An antibody Fv against a DUF7660 domain-containing protein

The binder covered a largely helical surface of a DUF7660 domain-containing protein from Gammaproteobacteria, where acidic side chains lay beside aromatic and aliphatic ones. All the structures and effects you will meet are model predictions, untested by experiment.

The target: MERDVIRREVKSKDDFICFLTALMSDLQAHPDSWKNTDLTSFLRAMSSWVEDMGSFYLDESGNQKDITWQVFADMLSIARVYE

The starting Fv: VH: EVQLQQSGAELVKPGASVKLSCTASGFTLTNYNIHWVKQRPEQGLEWIGRINSSTLRTKYDPKFQGKATITADTSSNTAYLQLSSLTSEDTAVYYCARAYPFDYWGQGTTLTVSS VL: DIVLTQSQKFMSTSVGDRVSVTCKASQNVMGFLAWYQQKPGQSPKALIYSASTRFSGVPDRFTGSGSGTDFTLTISNVQSEDLAEYFCQQSYGFPTTFGGGTKLEIK

Predicted complex (target, then binder):
């Protein structure tokens, strides 16, 4: 069974609130699927992923694209497992 | 025009080291991570690692830790991949690529490790 | 490491056909999947990122779909220039990894 209760499409504030609720529930139900279960390792994983993939969020001129609700949710999803 | 120009083919003996180069034109190296990818016909594409060209921090697939060293020289807009203690398993085409997703790739450098 | 499996190493098709290249991840990668095209003797070229978004300049006959573990690159109205090897790549887990590739032959 997929543990894909976390919403993939996050386009609004309400979507993001639901996403966070699902993310918290996933930690409670499936802690073994998370590599980063403490705040420090979670934040370190976010920082590492943004460094590795941050240029993906640049426009053609090298300027930062807007951070959308989807980008924010993606960072949180990846922080569960990224190194 | 964005371009990544790689150094020419190398024929080297086992046990030696080699340093491959990747020179950027049409963009400033410091605005992007530069990645290195190994390609062998039957093993496909393998990510080696990347350098953050502004901080010079590197990150490697554990399989290449100790084998590969990635550096950059921002004054020449060039990234480098050094491979040490070469064996026949290092025979491959090596690509540099910009960013993720890899929107621009160099033309590749063929490395042959042969006695 | 997250393993990406492209179960068909070789596919044959005809101009005008529709073909689908599959990629299966060993664990959920959400939508963090890209597709690349590598024509013979050339370096890879980016086609799709975020599972379904085409890069600028990529023909709309290339369509990416899927999420989680099962992904598909669909080529509609296949053209002779689509002779290439196609690779998927995930960027959800560290390290980023590639599928084994699917060689598309045009009859």
């Amino acid at each position: 069974m997929e543990r894909d209760v976390i919403r993939r499409e996050v386009k609004s504030k309400d979507d993001f609130i639901c996403f966070l609720t699902a993310l918290m529930s996933d930690l409670q139900a499936h802690p073994d699927s998370w590599k980063n279960t403490d705040l420090t390792s979670f934040l370190r994983a976010m920082s590492s992923w943004v460094e590795d993939m941050g240029s993906f969020y640049l426009d053609e001129s090298g300027n930062q694209k807007d951070i959308t609700w989807q980008v924010f949710a993606d960072m949180l999803s990846i922080a569960r497992v990224y190194e | 025009e964005v371009q990544l120009q790689q150094s020419g083919a190398e024929l080297v003996k086992p046990g030696a080291s080699v340093k491959l180069s990747c020179t950027a034109s049409g963009f400033t190296l410091t605005n992007y991570n530069i990645h290195w990818v190994k390609q062998r016909p039957e093993q496909g594409l393998e990510w080696i690692g990347r350098i953050n060209s502004s901080t010079l921090r590197t990150k490697y697939d554990p399989k290449f830790q100790g084998k590969a060293t990635i550096t950059a020289d921002t004054s020449s807009n060039t990234a480098y991949l050094q491979l040490s203690s070469l064996t026949s398993e290092d025979t491959a085409v090596y690509y540099c690529a910009r960013a993720y997703p890899f929107d621009y790739w160099g033309q590749g450098t063929t490395l042959t490790v042969s006695s | 490491d997250i393993v990406l499996t492209q179960s068909q190493k070789f596919m044959s098709t005809s101009v005008g056909d529709r073909v689908s290249v599959t990629c299966k991840a060993s664990q959920n990668v959400m939508g963090f999947l890209a597709w690349y095209q590598q024509k013979p003797g050339q370096s890879p070229k980016a086609l799709i990122y975020s599972a379904s978004t085409r890069f600028s300049g990529v023909p709309d006959r290339f369509t990416g779909s899927g999420s989680g573990t099962d992904f598909t690159l669909t080529i509609s109205n296949v053209q002779s220039e689509d002779l290439a090897e196609y690779f998927c790549q995930q960027s959800y887990g560290f390290p980023t990894t590639f599928g084994g590739g699917t060689k598309l032959e045009i009859k």

Binder residues carry HC or LC, for heavy or light chain, and are numbered sequentially along each chain; residues without a prefix are the target's. At the start, HC CDR2 faced Glu51 and Asp52, HC CDR3 lay against Met53 and Phe56, and the light chain reached Trp49, Ile78 and the C-terminus. Each step was compared with the incumbent, the best design so far.

1. When you put F94R into LC CDR3, predicted affinity held. The phenylalanine had rested against Tyr82 and Glu83. Arginine hydrogen-bonded to both and formed a salt bridge with Asp52, but HC Lys59 lost its own bridge to Asp52, so one charge pair may simply have replaced another. The starting design stayed.

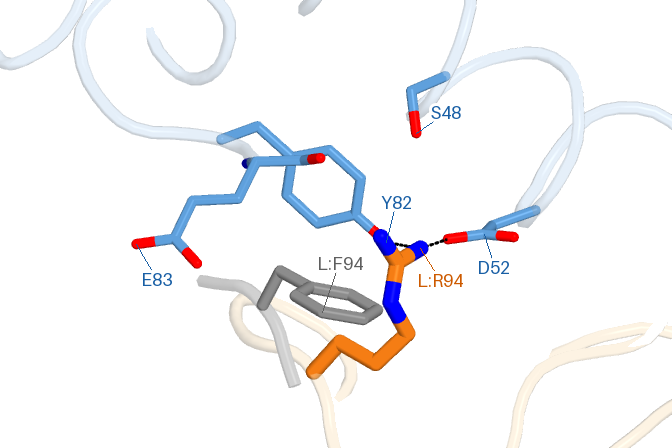
LC F94R near Ser48, Asp52, Tyr82 and Glu83, with the old side chain gray, the new one orange and the target blue. Here and below, any dashes link polar atoms that lie close in one sampled model; some don't hold up in repeat predictions, and the text doesn't count them.

2. With HC R57Y and Y100F, affinity was estimated to be close to the incumbent's, and neither was kept. In CDR2, tyrosine gave up the arginine's salt bridge and only grazed Glu51. In CDR3, phenylalanine still met Met53 and added Asp52, suggesting that the ring mattered more than its hydroxyl.

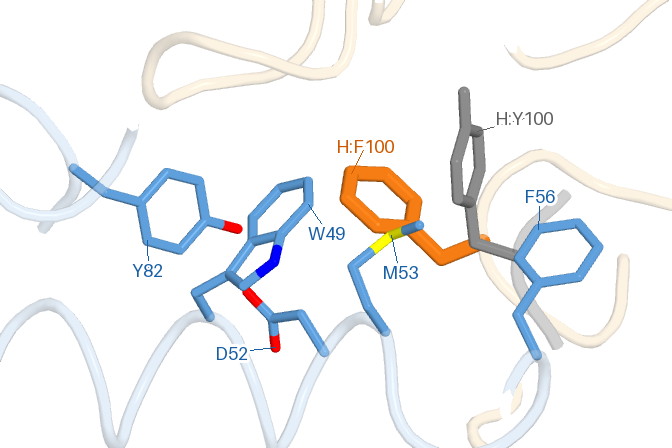
HC Y100F with Trp49, Asp52, Met53, Phe56 and Tyr82.

3. According to the prediction, the variant with HC R50Q, HC K59Y and LC M30R bound far worse. It could not be placed reliably on the target. HC Arg50 had paired with Glu51 and Asp52, HC Lys59 with Asp52, and LC Met30 had touched Ser77. Removing two positive charges from an acidic patch was a plausible cause, though no substitution was isolated.

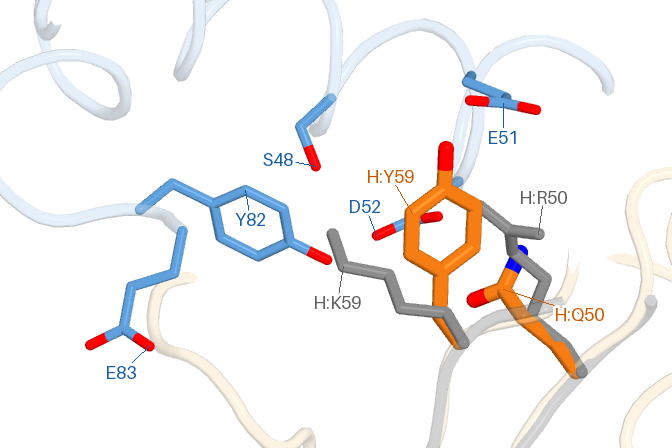
HC K59Y and R50Q, laid onto the earlier pose, with Ser48, Glu51, Asp52, Tyr82 and Glu83.

4. LC Y92F with F94Y gave predicted parity, leaving the incumbent in place. LC Phe92 kept the packing against Ile78 and Val81 without the hydrogen bond to Arg80, while LC Tyr94 only brushed Tyr82 and Glu83. That hydrogen bond appeared dispensable.

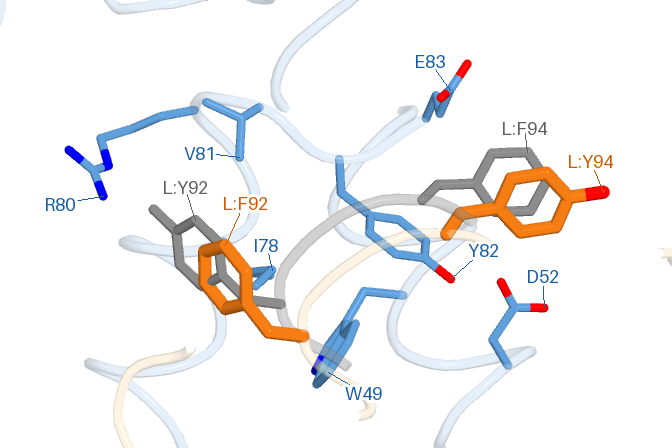
LC Y92F and F94Y with Trp49, Asp52, Ile78 and Arg80 through Glu83.

5. When you put Y49V into the LC framework, modelled affinity stayed about level, and the substitution was not retained. Valine leaned on Phe56 as tyrosine had, so a smaller hydrophobic group apparently sufficed.

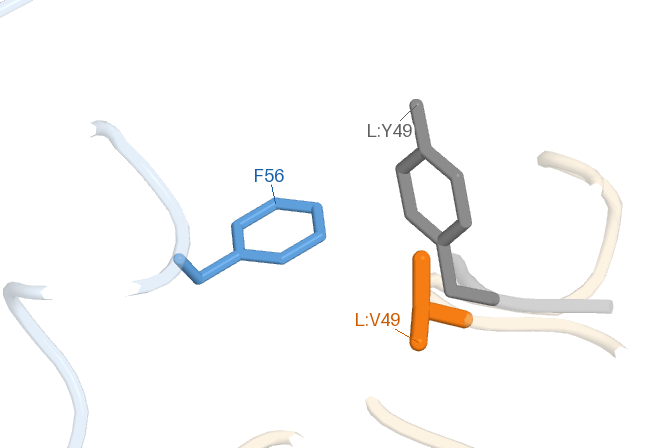
LC Y49V beside Phe56.

6. For HC N52Y with LC M30T, estimated affinity was lower than the incumbent's. In HC CDR2, a hydrogen bond to Glu51 became mere packing, a less natural match for a carboxylate. In LC CDR1, threonine touched Arg7 where methionine had touched Ser77. Either change could have been responsible.

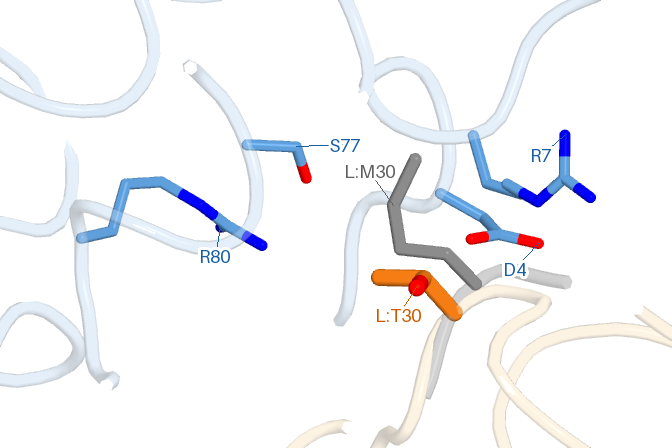
LC M30T with Asp4, Arg7, Ser77 and Arg80.

7. The variant carrying HC N33H, R57T and K59N was predicted to bind far worse, with no dependable pose. HC Asn33 had hydrogen-bonded to the Glu51 backbone, HC Arg57 had paired with its side chain, and HC Lys59 had engaged Ser48, Asp52 and Glu83. Again, two positive charges had left the acidic patch together, which may explain the loss.

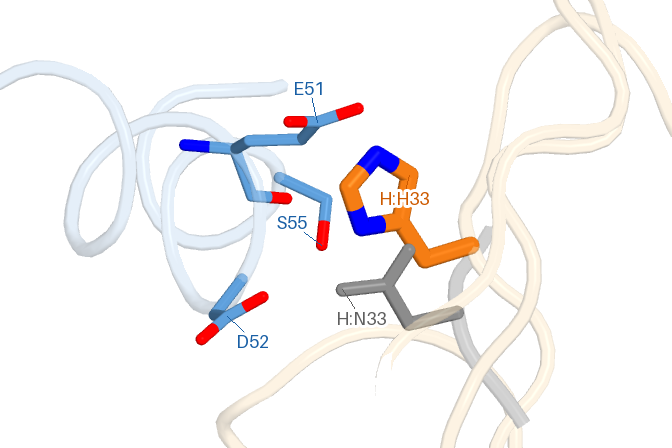
HC N33H with Glu51, Asp52 and Ser55.

8. HC Y32H with LC Y92D brought a predicted loss of affinity and an uncertain pose. HC Tyr32, in CDR1, had made no stable contact, whereas LC Tyr92 had covered Ile78 and Val81. A short, charged aspartate would suit those greasy side chains poorly, although the histidine could also have contributed.

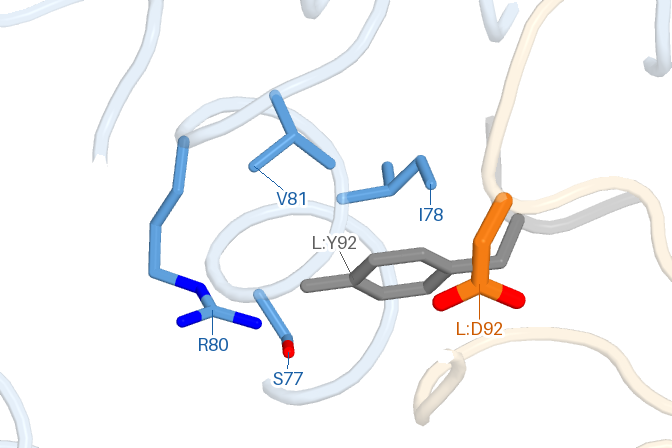
LC Y92D with Ser77, Ile78, Arg80 and Val81.

9. When you put in HC K59Y, HC P101L and LC F32W, predicted affinity fell steeply. No trustworthy pose emerged. HC Pro101 had sat against Phe56, and LC Phe32 against Trp49, Asp74 and Ile78, where tryptophan might have been too bulky. HC Lys59 was also replaced, as in steps 3 and 7, but never alone.

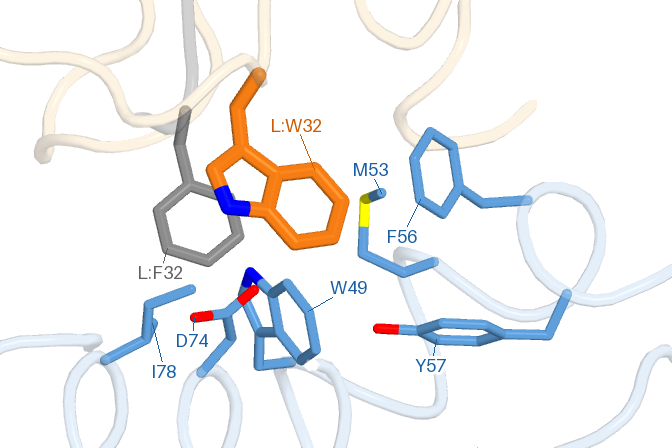
LC F32W with Trp49, Met53, Phe56, Tyr57, Asp74 and Ile78.

10. With HC P101Y, LC G31N and LC F94R, estimated affinity was higher, and this became the incumbent. In HC CDR3, tyrosine covered Met53 as well as Phe56. LC Asn31 just reached Asp74, where glycine had made no lasting contact. LC Arg94 hydrogen-bonded to Ser48 and formed salt bridges with Glu83 and Asp52, the latter again lost by HC Lys59. Elsewhere, LC Ser67 gained a hydrogen bond to Arg7. Since F94R alone had been neutral, the gain probably needed at least one of its companions.

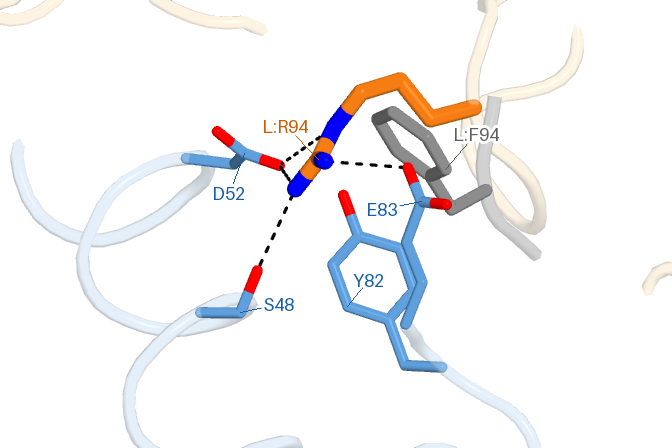
LC F94R with Ser48, Asp52, Tyr82 and Glu83.

11. According to the prediction, HC Y101N bound worse than the new incumbent. Asparagine still touched Phe56 but lost Met53, and the LC Ser67 bond to Arg7 disappeared. This single substitution suggested that the hydrophobic pair was better served by a broad ring than by a small amide.

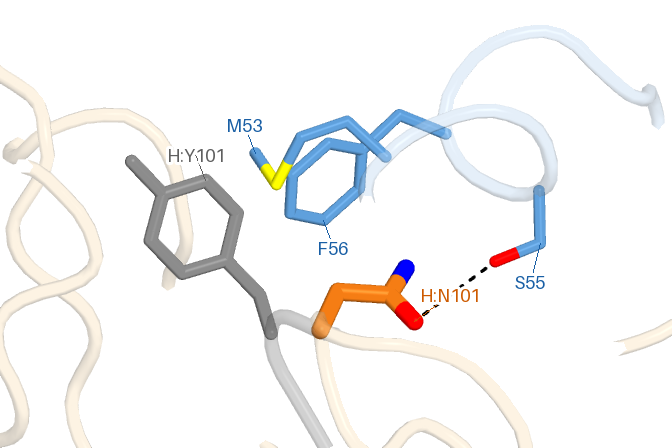
HC Y101N with Met53, Ser55 and Phe56.

12. LC M30E, F32H and F55M together produced a predicted loss, and the pose moved. LC Glu30 traded Ser77 for a salt bridge with Arg80. LC His32 kept Ile78 but lost Trp49, and LC Met55, in CDR2, let go of Phe56. The new charge pair apparently could not repay the lost aromatic packing.

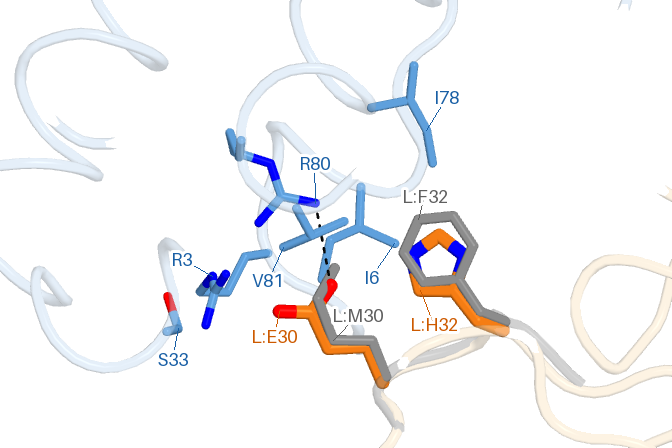
LC M30E and F32H, with the old binder laid onto the new pose, near Arg3, Ile6, Ser33, Ile78, Arg80 and Val81.

13. When you put Y92H into LC CDR3, computed affinity held, and the incumbent stayed. Histidine kept Ile78 and released Val81. Together with step 4, this suggested that several kinds of ring would serve here.

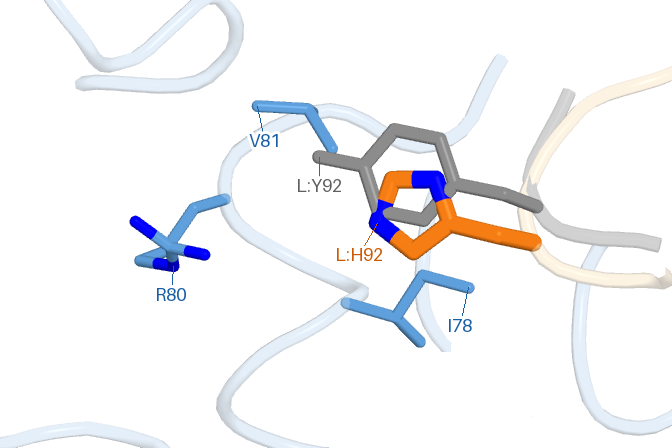
LC Y92H with Ile78, Arg80 and Val81.

14. For HC A99D with LC G93S, affinity was estimated to be near the incumbent's, so the pair was set aside. In HC CDR3, alanine had only grazed Ser55; aspartate hydrogen-bonded to its side chain and to the backbone of Ser55 and Phe56. However, HC Tyr101 lost Met53, and HC Asn52 moved its bond from the Glu51 side chain to the backbone. LC position 93, also in CDR3, made no persistent contact before or after.

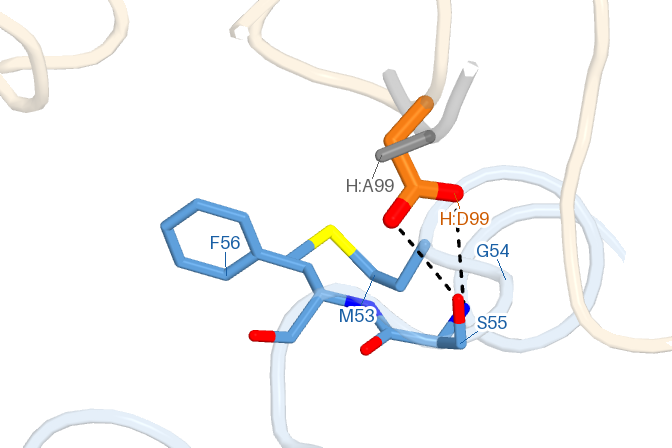
HC A99D with Met53, Gly54, Ser55 and Phe56.

15. LC G93S alone was predicted to bind better, and it was carried forward. The contacts did not explain this, since serine, like glycine, had no steady partner on the target; perhaps it stiffened the loop. By comparison, HC A99D seemed to have cancelled this benefit in step 14, despite its hydrogen bonds.

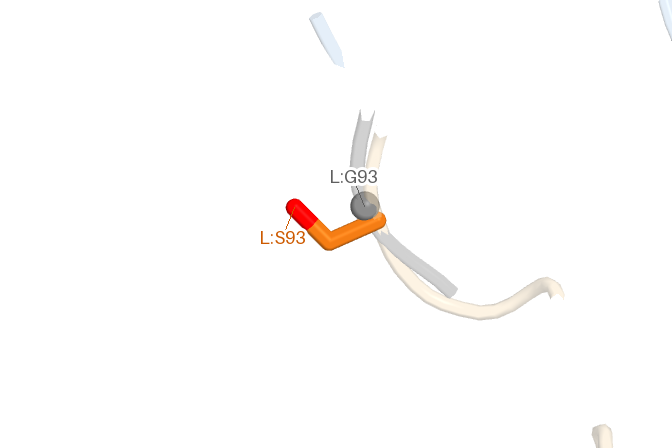
LC G93S, with no target residue close enough to be drawn.

16. HC Y32F with LC S91A yielded a predicted gain, and both were kept. In this incumbent, HC Tyr32 had lain against Ser55 and hydrogen-bonded to the Asp59 backbone; phenylalanine exchanged that bond for packing against Leu58. In CDR3, LC Ala91, like serine, only skimmed Met53 and Ile78, and HC Val2 newly reached Glu60. Shedding hydroxyls near hydrophobic side chains may have helped, but the two substitutions were not separated.

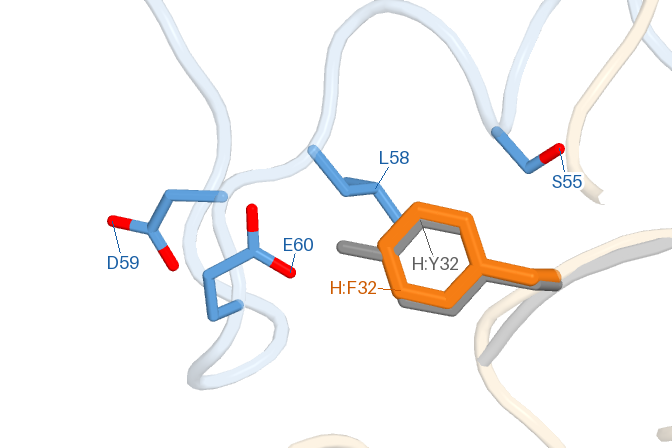
HC Y32F with Ser55, Leu58, Asp59 and Glu60.

The best design therefore combined HC Y32F and P101Y with LC G31N, S91A, G93S and F94R. It was predicted to bind far better than the start, through a confidently modelled interface.

The final Fv: VH: EVQLQQSGAELVKPGASVKLSCTASGFTLTNFNIHWVKQRPEQGLEWIGRINSSTLRTKYDPKFQGKATITADTSSNTAYLQLSSLTSEDTAVYYCARAYYFDYWGQGTTLTVSS VL: DIVLTQSQKFMSTSVGDRVSVTCKASQNVMNFLAWYQQKPGQSPKALIYSASTRFSGVPDRFTGSGSGTDFTLTISNVQSEDLAEYFCQQAYSRPTTFGGGTKLEIK

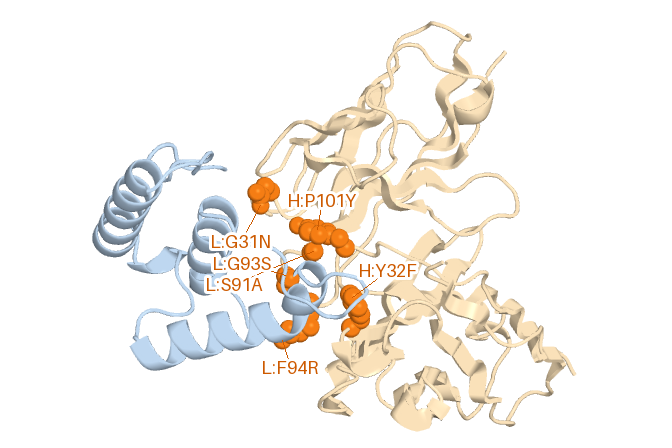
The final complex, with the target pale blue, the binder pale orange and the side chains that differ from the start as orange spheres.

So what did this target want? At Glu51 and Asp52, the predictions favored positive charges and hydrogen-bonding amides, supplied by HC Arg50, Arg57, Asn33 and Asn52 and by LC Arg94. Over the hydrophobic surface they favored rings: HC Tyr100 and Tyr101 on Met53, the latter also on Phe56, LC Phe32 on Trp49 and Ile78, and LC Tyr92 on Ile78 and Val81. They also favored serine at LC 93, and HC Phe32 together with LC Ala91. LC positions 49 and 92 tolerated some variety.

The clearest thing to avoid was a small polar residue at HC 101. Combined substitutions also warned against stripping several charges from HC CDR2, disturbing LC Phe32, or placing an acid at LC 92. Replacing HC Lys59 deserved caution too, although its salt bridge proved expendable once LC Arg94 was present. And an extra hydrogen bond or salt bridge did not raise predicted affinity in the variants that gave up packing on Met53 or Trp49.